# Nanobody design against a Sporosarcina GyrI-like domain-containing protein

Target sequence: MEPIQLREMEKIRVIGFTVTDSLRNIIEKGFVRDMHNTIKDRMSELESRTGNGVYLIQIYPTDEAFTPDLPYENIVGVGVSNDQHIPEGMMEYTIPAGRYAHFLHQGPESNIHQTYDGITEWLRNQYCDPSREIDIEYWDDRYKGESEDSEIDLYVPLRK

Starting nanobody, numbered sequentially along the chain: QVQLQESGGGLVQAGGSLRLSCTASGRTSSLYNIGWFRQAPGKEREFVATVLIPKSAPDYADSVKGRFTISRDNAKNTVYLQMNSLKPEDTAVYYCAASEGVKMSRTEEVDYWGQGTQVTVSS

A model of the two together, with the target as the first chain:
Amino acid sequence: MEPIQLREMEKIRVIGFTVTDSLRNIIEKGFVRDMHNTIKDRMSELESRTGNGVYLIQIYPTDEAFTPDLPYENIVGVGVSNDQHIPEGMMEYTIPAGRYAHFLHQGPESNIHQTYDGITEWLRNQYCDPSREIDIEYWDDRYKGESEDSEIDLYVPLRK
Amino acid sequence: QVQLQESGGGLVQAGGSLRLSCTASGRTSSLYNIGWFRQAPGKEREFVATVLIPKSAPDYADSVKGRFTISRDNAKNTVYLQMNSLKPEDTAVYYCAASEGVKMSRTEEVDYWGQGTQVTVSS
């Protein structure tokens, strides 16, 4: 799998919700799905949004191998300008400025692991080590569930 | 609704390597786990390794960590078990296993079984 673009990106301020838990618990208990629903219900509280989509930001521990039971941080939120106040119960995170590889997941959401496997293989070919501290998903009106026409953006940091 | 077919078993000397394959067919989009169990003669079937979908996160039994590696080839709907530094204690029938649940470390959590492939490690 090849990235559709390599990008130099400015930092992105994101306001939303966070959970730290294992992949197994996130799937079983629906934490990320619930945060997506909550941010959509409260989107009107964020008047200084910079786009219409929702970010999922996955932040990995750097000192442990990734397993189904390893806790990692998951942030679901929307991009905002610097003057946006943080509503009650929400938090902020800034996606670092830097170079990113932009991949497109095309097709059913349930197949997204195929895109992640492709990203991992591409990184292995570039650097021999596919590890990274962060994965970013961007979900907008191109997302269509299990449709073959559904699209989700994925961004992974490039090494210098 | 899901069928699992193993291959790659055989006889190998201690310290050697084998690679097992499991190809899944049918309604595979419902699966959260694909992996391997084994059963030595006179023993209960035990967990060896799995990958948890969607991120293909691998998990291993303590007895095989560092020696066995599980991986996927999504284009072929195939899961591999690379077995290195084999010991006589690894002698068993190896079963491909799959589950629609997020846990698969116990036989009760498995929804689909393969027919098994024999691995024999001679000293």

All structures and binding outcomes described here were computed, and none was measured.

## The CDR1 and CDR2 loops

Tyr32Arg, in CDR1, underperformed the starting design in silico. Neither sequence was placed reliably on the target, so no contacts could explain the effect of exchanging a ring for a positive charge.

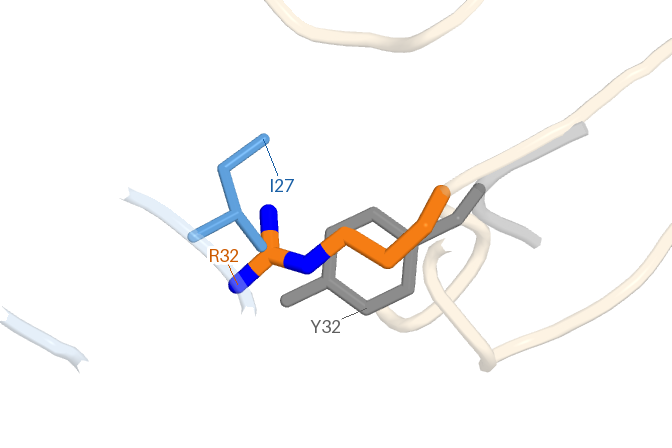
Tyr32Arg near target Ile27, with the old side chain in gray, the new one in orange and target residues in blue. These views use one predicted model apiece and draw its polar contacts as dashes; some don't hold up in repeat predictions, and the text doesn't count them.

The predicted effect of Tyr32Glu/Lys55Val, spanning CDR1 and CDR2, was negative. The binding mode remained uncertain, and the added acid could not be judged separately from the lost lysine.

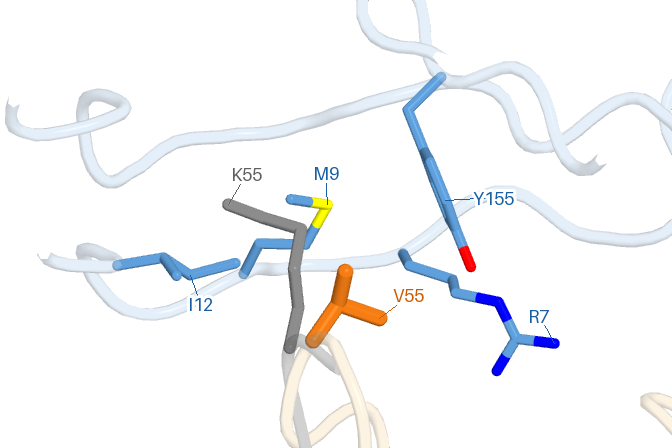
Lys55Val, with the old binder laid onto the new pose near target Arg7, Met9, Ile12 and Tyr155.

With Asp59His in CDR2, predicted affinity fell. Removing this negative charge produced no dependable pose to interpret, and the starting design remained the incumbent.

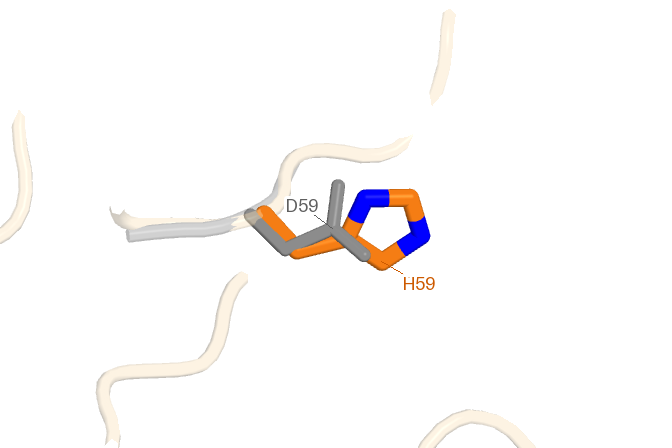
Asp59His, with the old binder laid onto the new pose and no target residue close enough to draw.

## CDR2 and its flanking loops

Leu52Phe/Lys103Arg, in CDR2 and CDR3, outperformed the start by a wide margin in silico and became the incumbent. A well-defined complex appeared, with Phe52 resting against target Leu23, Arg24 and Ile27 on a helix and Pro68 on a loop. The binder's Arg103 formed a salt bridge with target Glu28 and lay against target Arg24 despite their shared charge. A broad ring suits such a largely nonpolar patch, and arginine can both stack and pair with an acid, but the gain could not be assigned to either mutation alone.

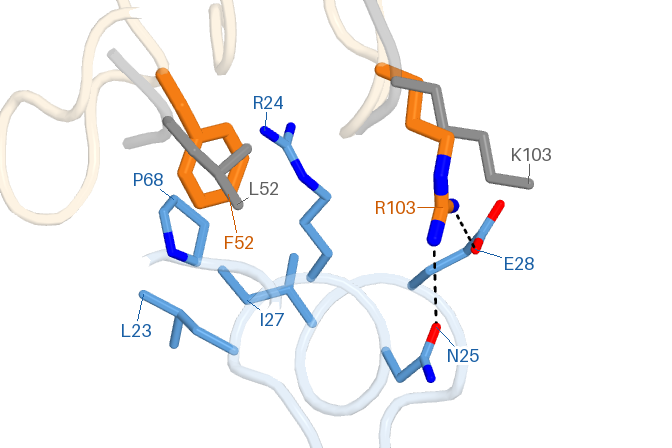
Leu52Phe/Lys103Arg with target Leu23, Arg24, Asn25, Ile27, Glu28 and Pro68.

Phe52Gly/Val102Leu was predicted to be severely damaging. In the incumbent, CDR3's Val102 had touched target Arg24, Ile27 and Glu28 and made a backbone hydrogen bond to Arg24. The variant had no reliable pose. Glycine probably emptied the space the ring had filled, although the longer leucine may also have fitted poorly.

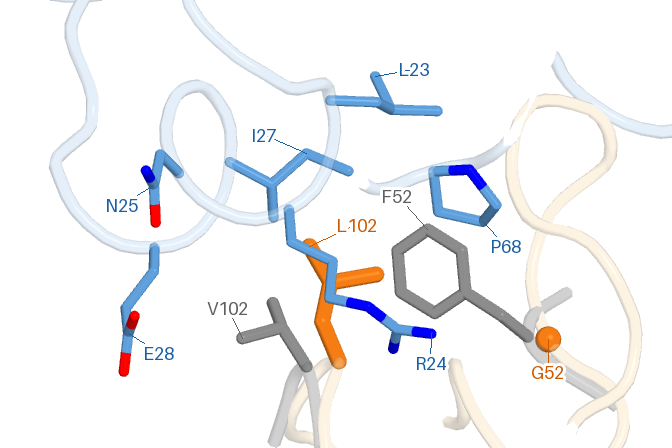
Phe52Gly/Val102Leu laid onto the earlier design's pose, beside target Leu23, Arg24, Asn25, Ile27, Glu28 and Pro68.

The modelled interface deteriorated sharply with Pro54Met in CDR2. Proline had sat against target Ile27, whereas methionine met target His113. The hydrogen bond from framework Arg72 to that histidine disappeared, as did the close approach of the binder's Lys55 to target Arg132. Proline restricts the backbone, so it may have held the loop in a shape that suited this surface.

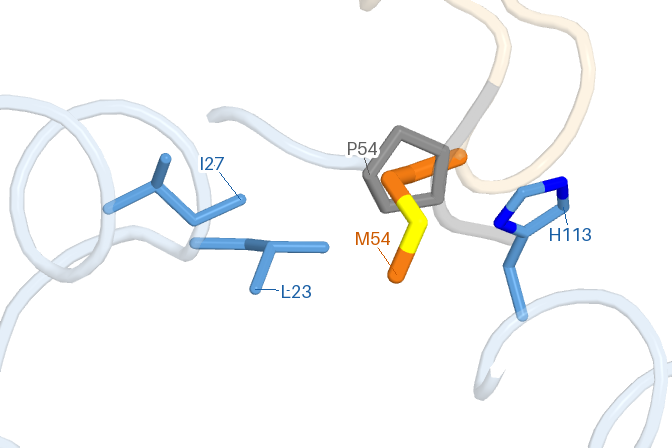
Pro54Met with target Leu23, Ile27 and His113.

Phe52Tyr made predicted affinity fall steeply. The ring's contacts with target Leu23, Arg24, Ile27 and Pro68 gave way to an uncertain placement of the whole binder. Only a hydroxyl had been added, suggesting that the patch had little room for it or no good hydrogen-bond partner.

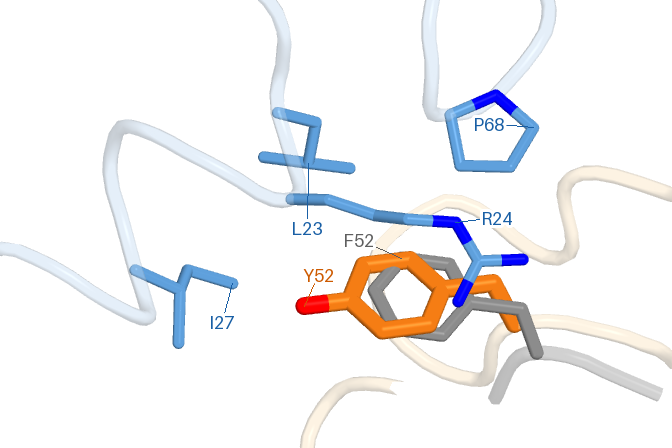
Phe52Tyr with target Leu23, Arg24, Ile27 and Pro68.

The CDR2 pair Phe52Leu/Ile53Arg underperformed in silico. Leucine reached the same target residues as phenylalanine, and Arg53 lay against target His113 as isoleucine had. The binder's Lys55 and Ala57 gained packing on target Tyr60 and Phe66, respectively, and its Asp59 paired with target Arg24, but Arg72 lost its bond to His113. Thinner packing at 52 or the new charge at 53 could have been responsible.

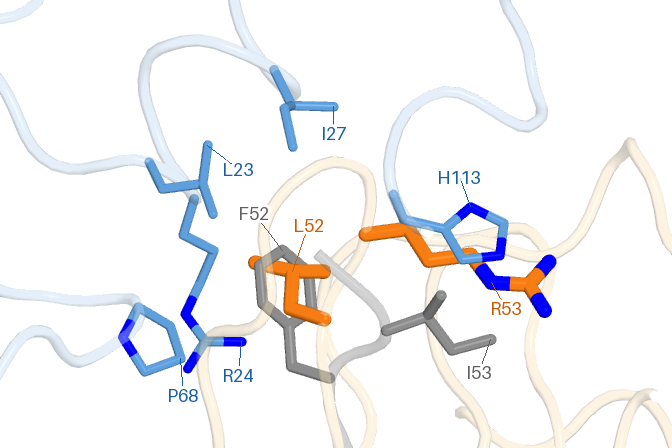
Phe52Leu/Ile53Arg with target Leu23, Arg24, Ile27, Pro68 and His113.

Ser29Thr/Arg103Glu had a strongly negative predicted effect. CDR1 position 29 stayed marginal, grazing target Asn111 instead of Ser110. Glu103 turned the like-charge contact with target Arg24 into a salt bridge but gave up the bridge to Glu28. The binder's Val102 left target Ile27, while its Lys55 moved away from target Arg132 and gained contacts with Leu23, Gln58 and Tyr60. An acid near Glu28 was a plausible liability, though it was never tested alone.

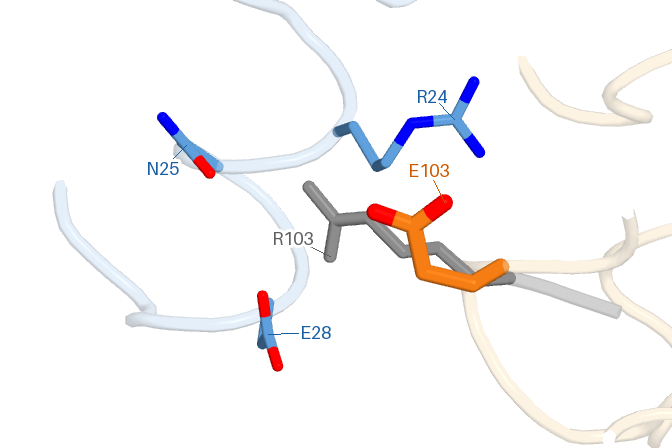
Arg103Glu with target Arg24, Asn25 and Glu28.

## Position 55 in CDR2

Lys55Phe was predicted to be highly damaging. Lysine had hydrogen-bonded to target Tyr60, leaned on Phe66 and formed a salt bridge with Asp135, while lying near Arg132. With phenylalanine, no convincing pose remained. The ring could supply neither charge nor a hydrogen-bond donor, which suggested that this site needed polar chemistry despite its aromatic lining.

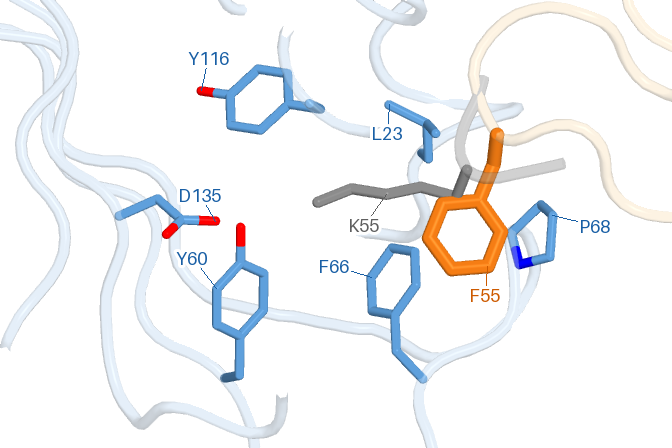
Lys55Phe with target Leu23, Tyr60, Phe66, Pro68, Tyr116 and Asp135.

With Lys55Arg, the modelled interface improved greatly, and this variant became the incumbent. Arginine kept lysine's contacts with target Tyr60, Phe66, Arg132 and Asp135 and added packing against Tyr116. Its flat guanidinium group probably suited the aromatic surroundings while preserving the positive charge. The gain came despite the loss of the bond between binder Arg72 and target His113.

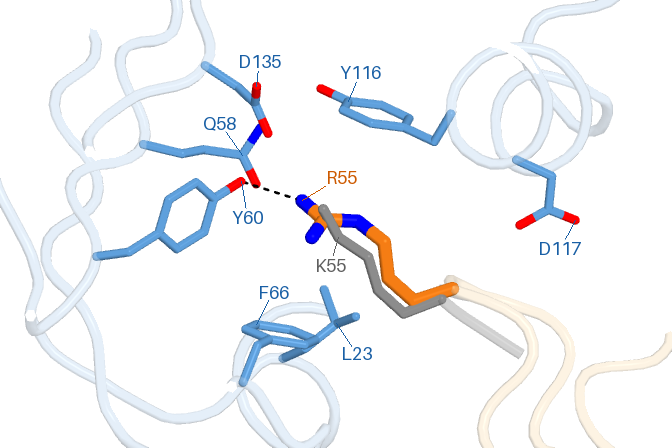
Lys55Arg with target Leu23, Gln58, Tyr60, Phe66, Tyr116, Asp117 and Asp135.

## Positions 52, 32 and 57

Phe52Tyr, now on the Arg55 background, underperformed heavily in silico. This time the pose held: tyrosine kept the ring's contacts with target Leu23, Arg24 and Pro68 and also reached Ile27, which phenylalanine no longer touched in this incumbent. Meanwhile the binder's Val102 lost Ile27. The hydroxyl again seemed ill suited to the patch, even though the ring touched more residues.

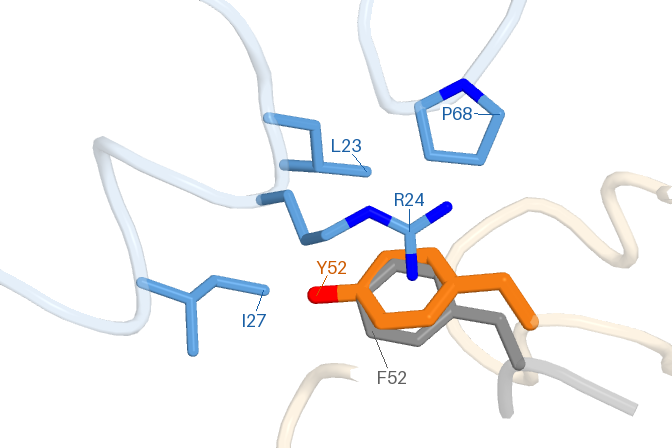
Phe52Tyr with target Leu23, Arg24, Ile27 and Pro68.

Predicted affinity fell markedly with Tyr32Asn/Ala57Gly, in CDR1 and CDR2. Tyrosine had packed against target Ile27, which asparagine only brushed, and glycine lost alanine's contact with target Pro68. The binder's Asp59 gained a salt bridge to target Arg24, and its Arg103 switched from target Glu28 to Asp69. Both mutations removed nonpolar surface, a likely cost that could not be divided between them.

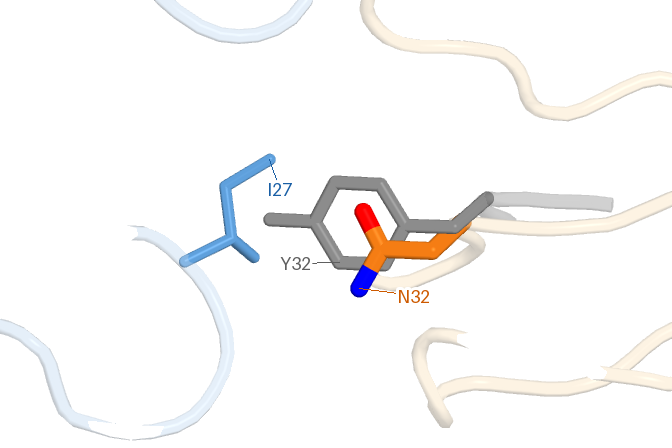
Tyr32Asn with target Ile27.

Ala57Phe was predicted to be advantageous and was carried into a new incumbent. Where alanine had touched only target Pro68, phenylalanine covered Thr67 as well. Aromatic rings often pack well against proline, and wider coverage of this loop plausibly explained the gain.

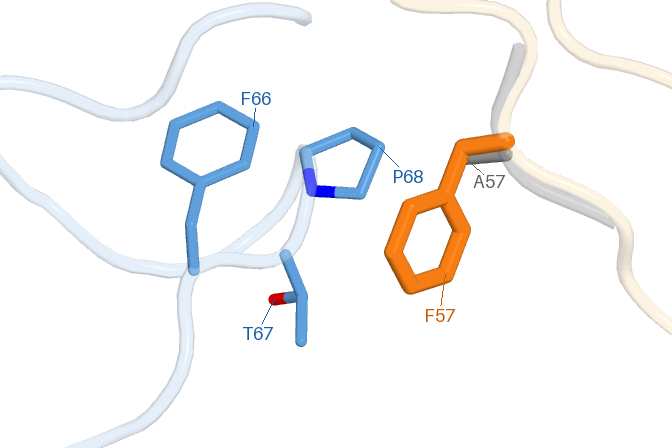
Ala57Phe with target Phe66, Thr67 and Pro68.

Tyr32Leu left predicted affinity essentially unchanged, so the incumbent kept its tyrosine. Leucine preserved the packing on target Ile27, suggesting that nonpolar bulk was enough here. The binder's Arg103 again exchanged target Glu28 for Asp69, so that switch was not necessarily harmful.

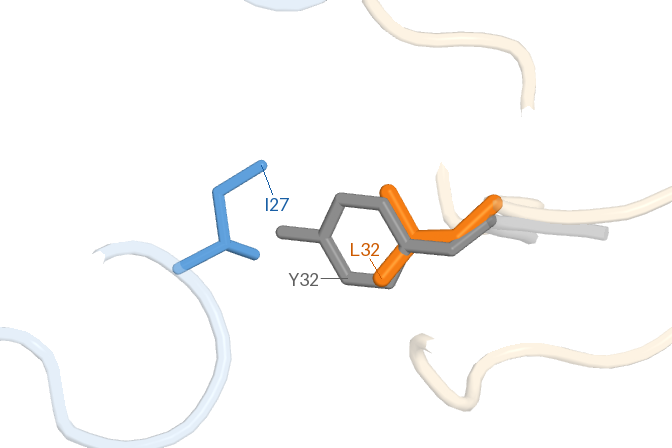
Tyr32Leu with target Ile27.

## The assembled interface

The best design carried Leu52Phe/Lys55Arg/Ala57Phe/Lys103Arg and far outperformed the start in silico, with a confidently modelled interface.

Its sequence: QVQLQESGGGLVQAGGSLRLSCTASGRTSSLYNIGWFRQAPGKEREFVATVFIPRSFPDYADSVKGRFTISRDNAKNTVYLQMNSLKPEDTAVYYCAASEGVRMSRTEEVDYWGQGTQVTVSS

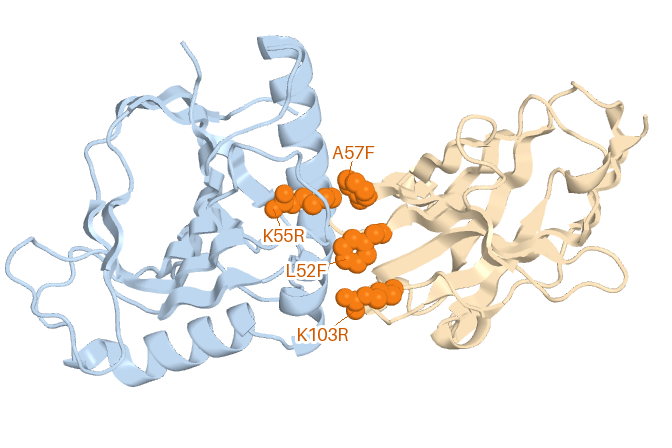
The final complex, with the target in pale blue, the binder in pale orange and side chains differing from the start as orange spheres.

CDR2 carried most of the interface. In the final model its Arg55 hydrogen-bonded to target Gln58 and Tyr60 and packed on Phe66 and Tyr116, although the Asp135 salt bridge was no longer seen. The binder's Ser56 bonded to target Asp117, its Ile53 and Arg72 met target His113, and its framework Asn74 touched target Gln114.

The predictions favored nonpolar cover for target Leu23, Ile27 and the Thr67–Pro68 loop: phenylalanine at binder positions 52 and 57, proline at 54, and tyrosine or leucine at 32. Among the target's aromatic residues, they favored arginine at binder position 55. Against target Arg24 and Glu28, the best design kept Val102 and Arg103, though neither was tested in isolation.

The clearest things to avoid in the models were tyrosine at binder position 52, methionine at 54 and phenylalanine at 55. Paired mutations also cautioned, less directly, against shrinking 52, 32 or 57 to a much smaller side chain and against placing an acid at 103.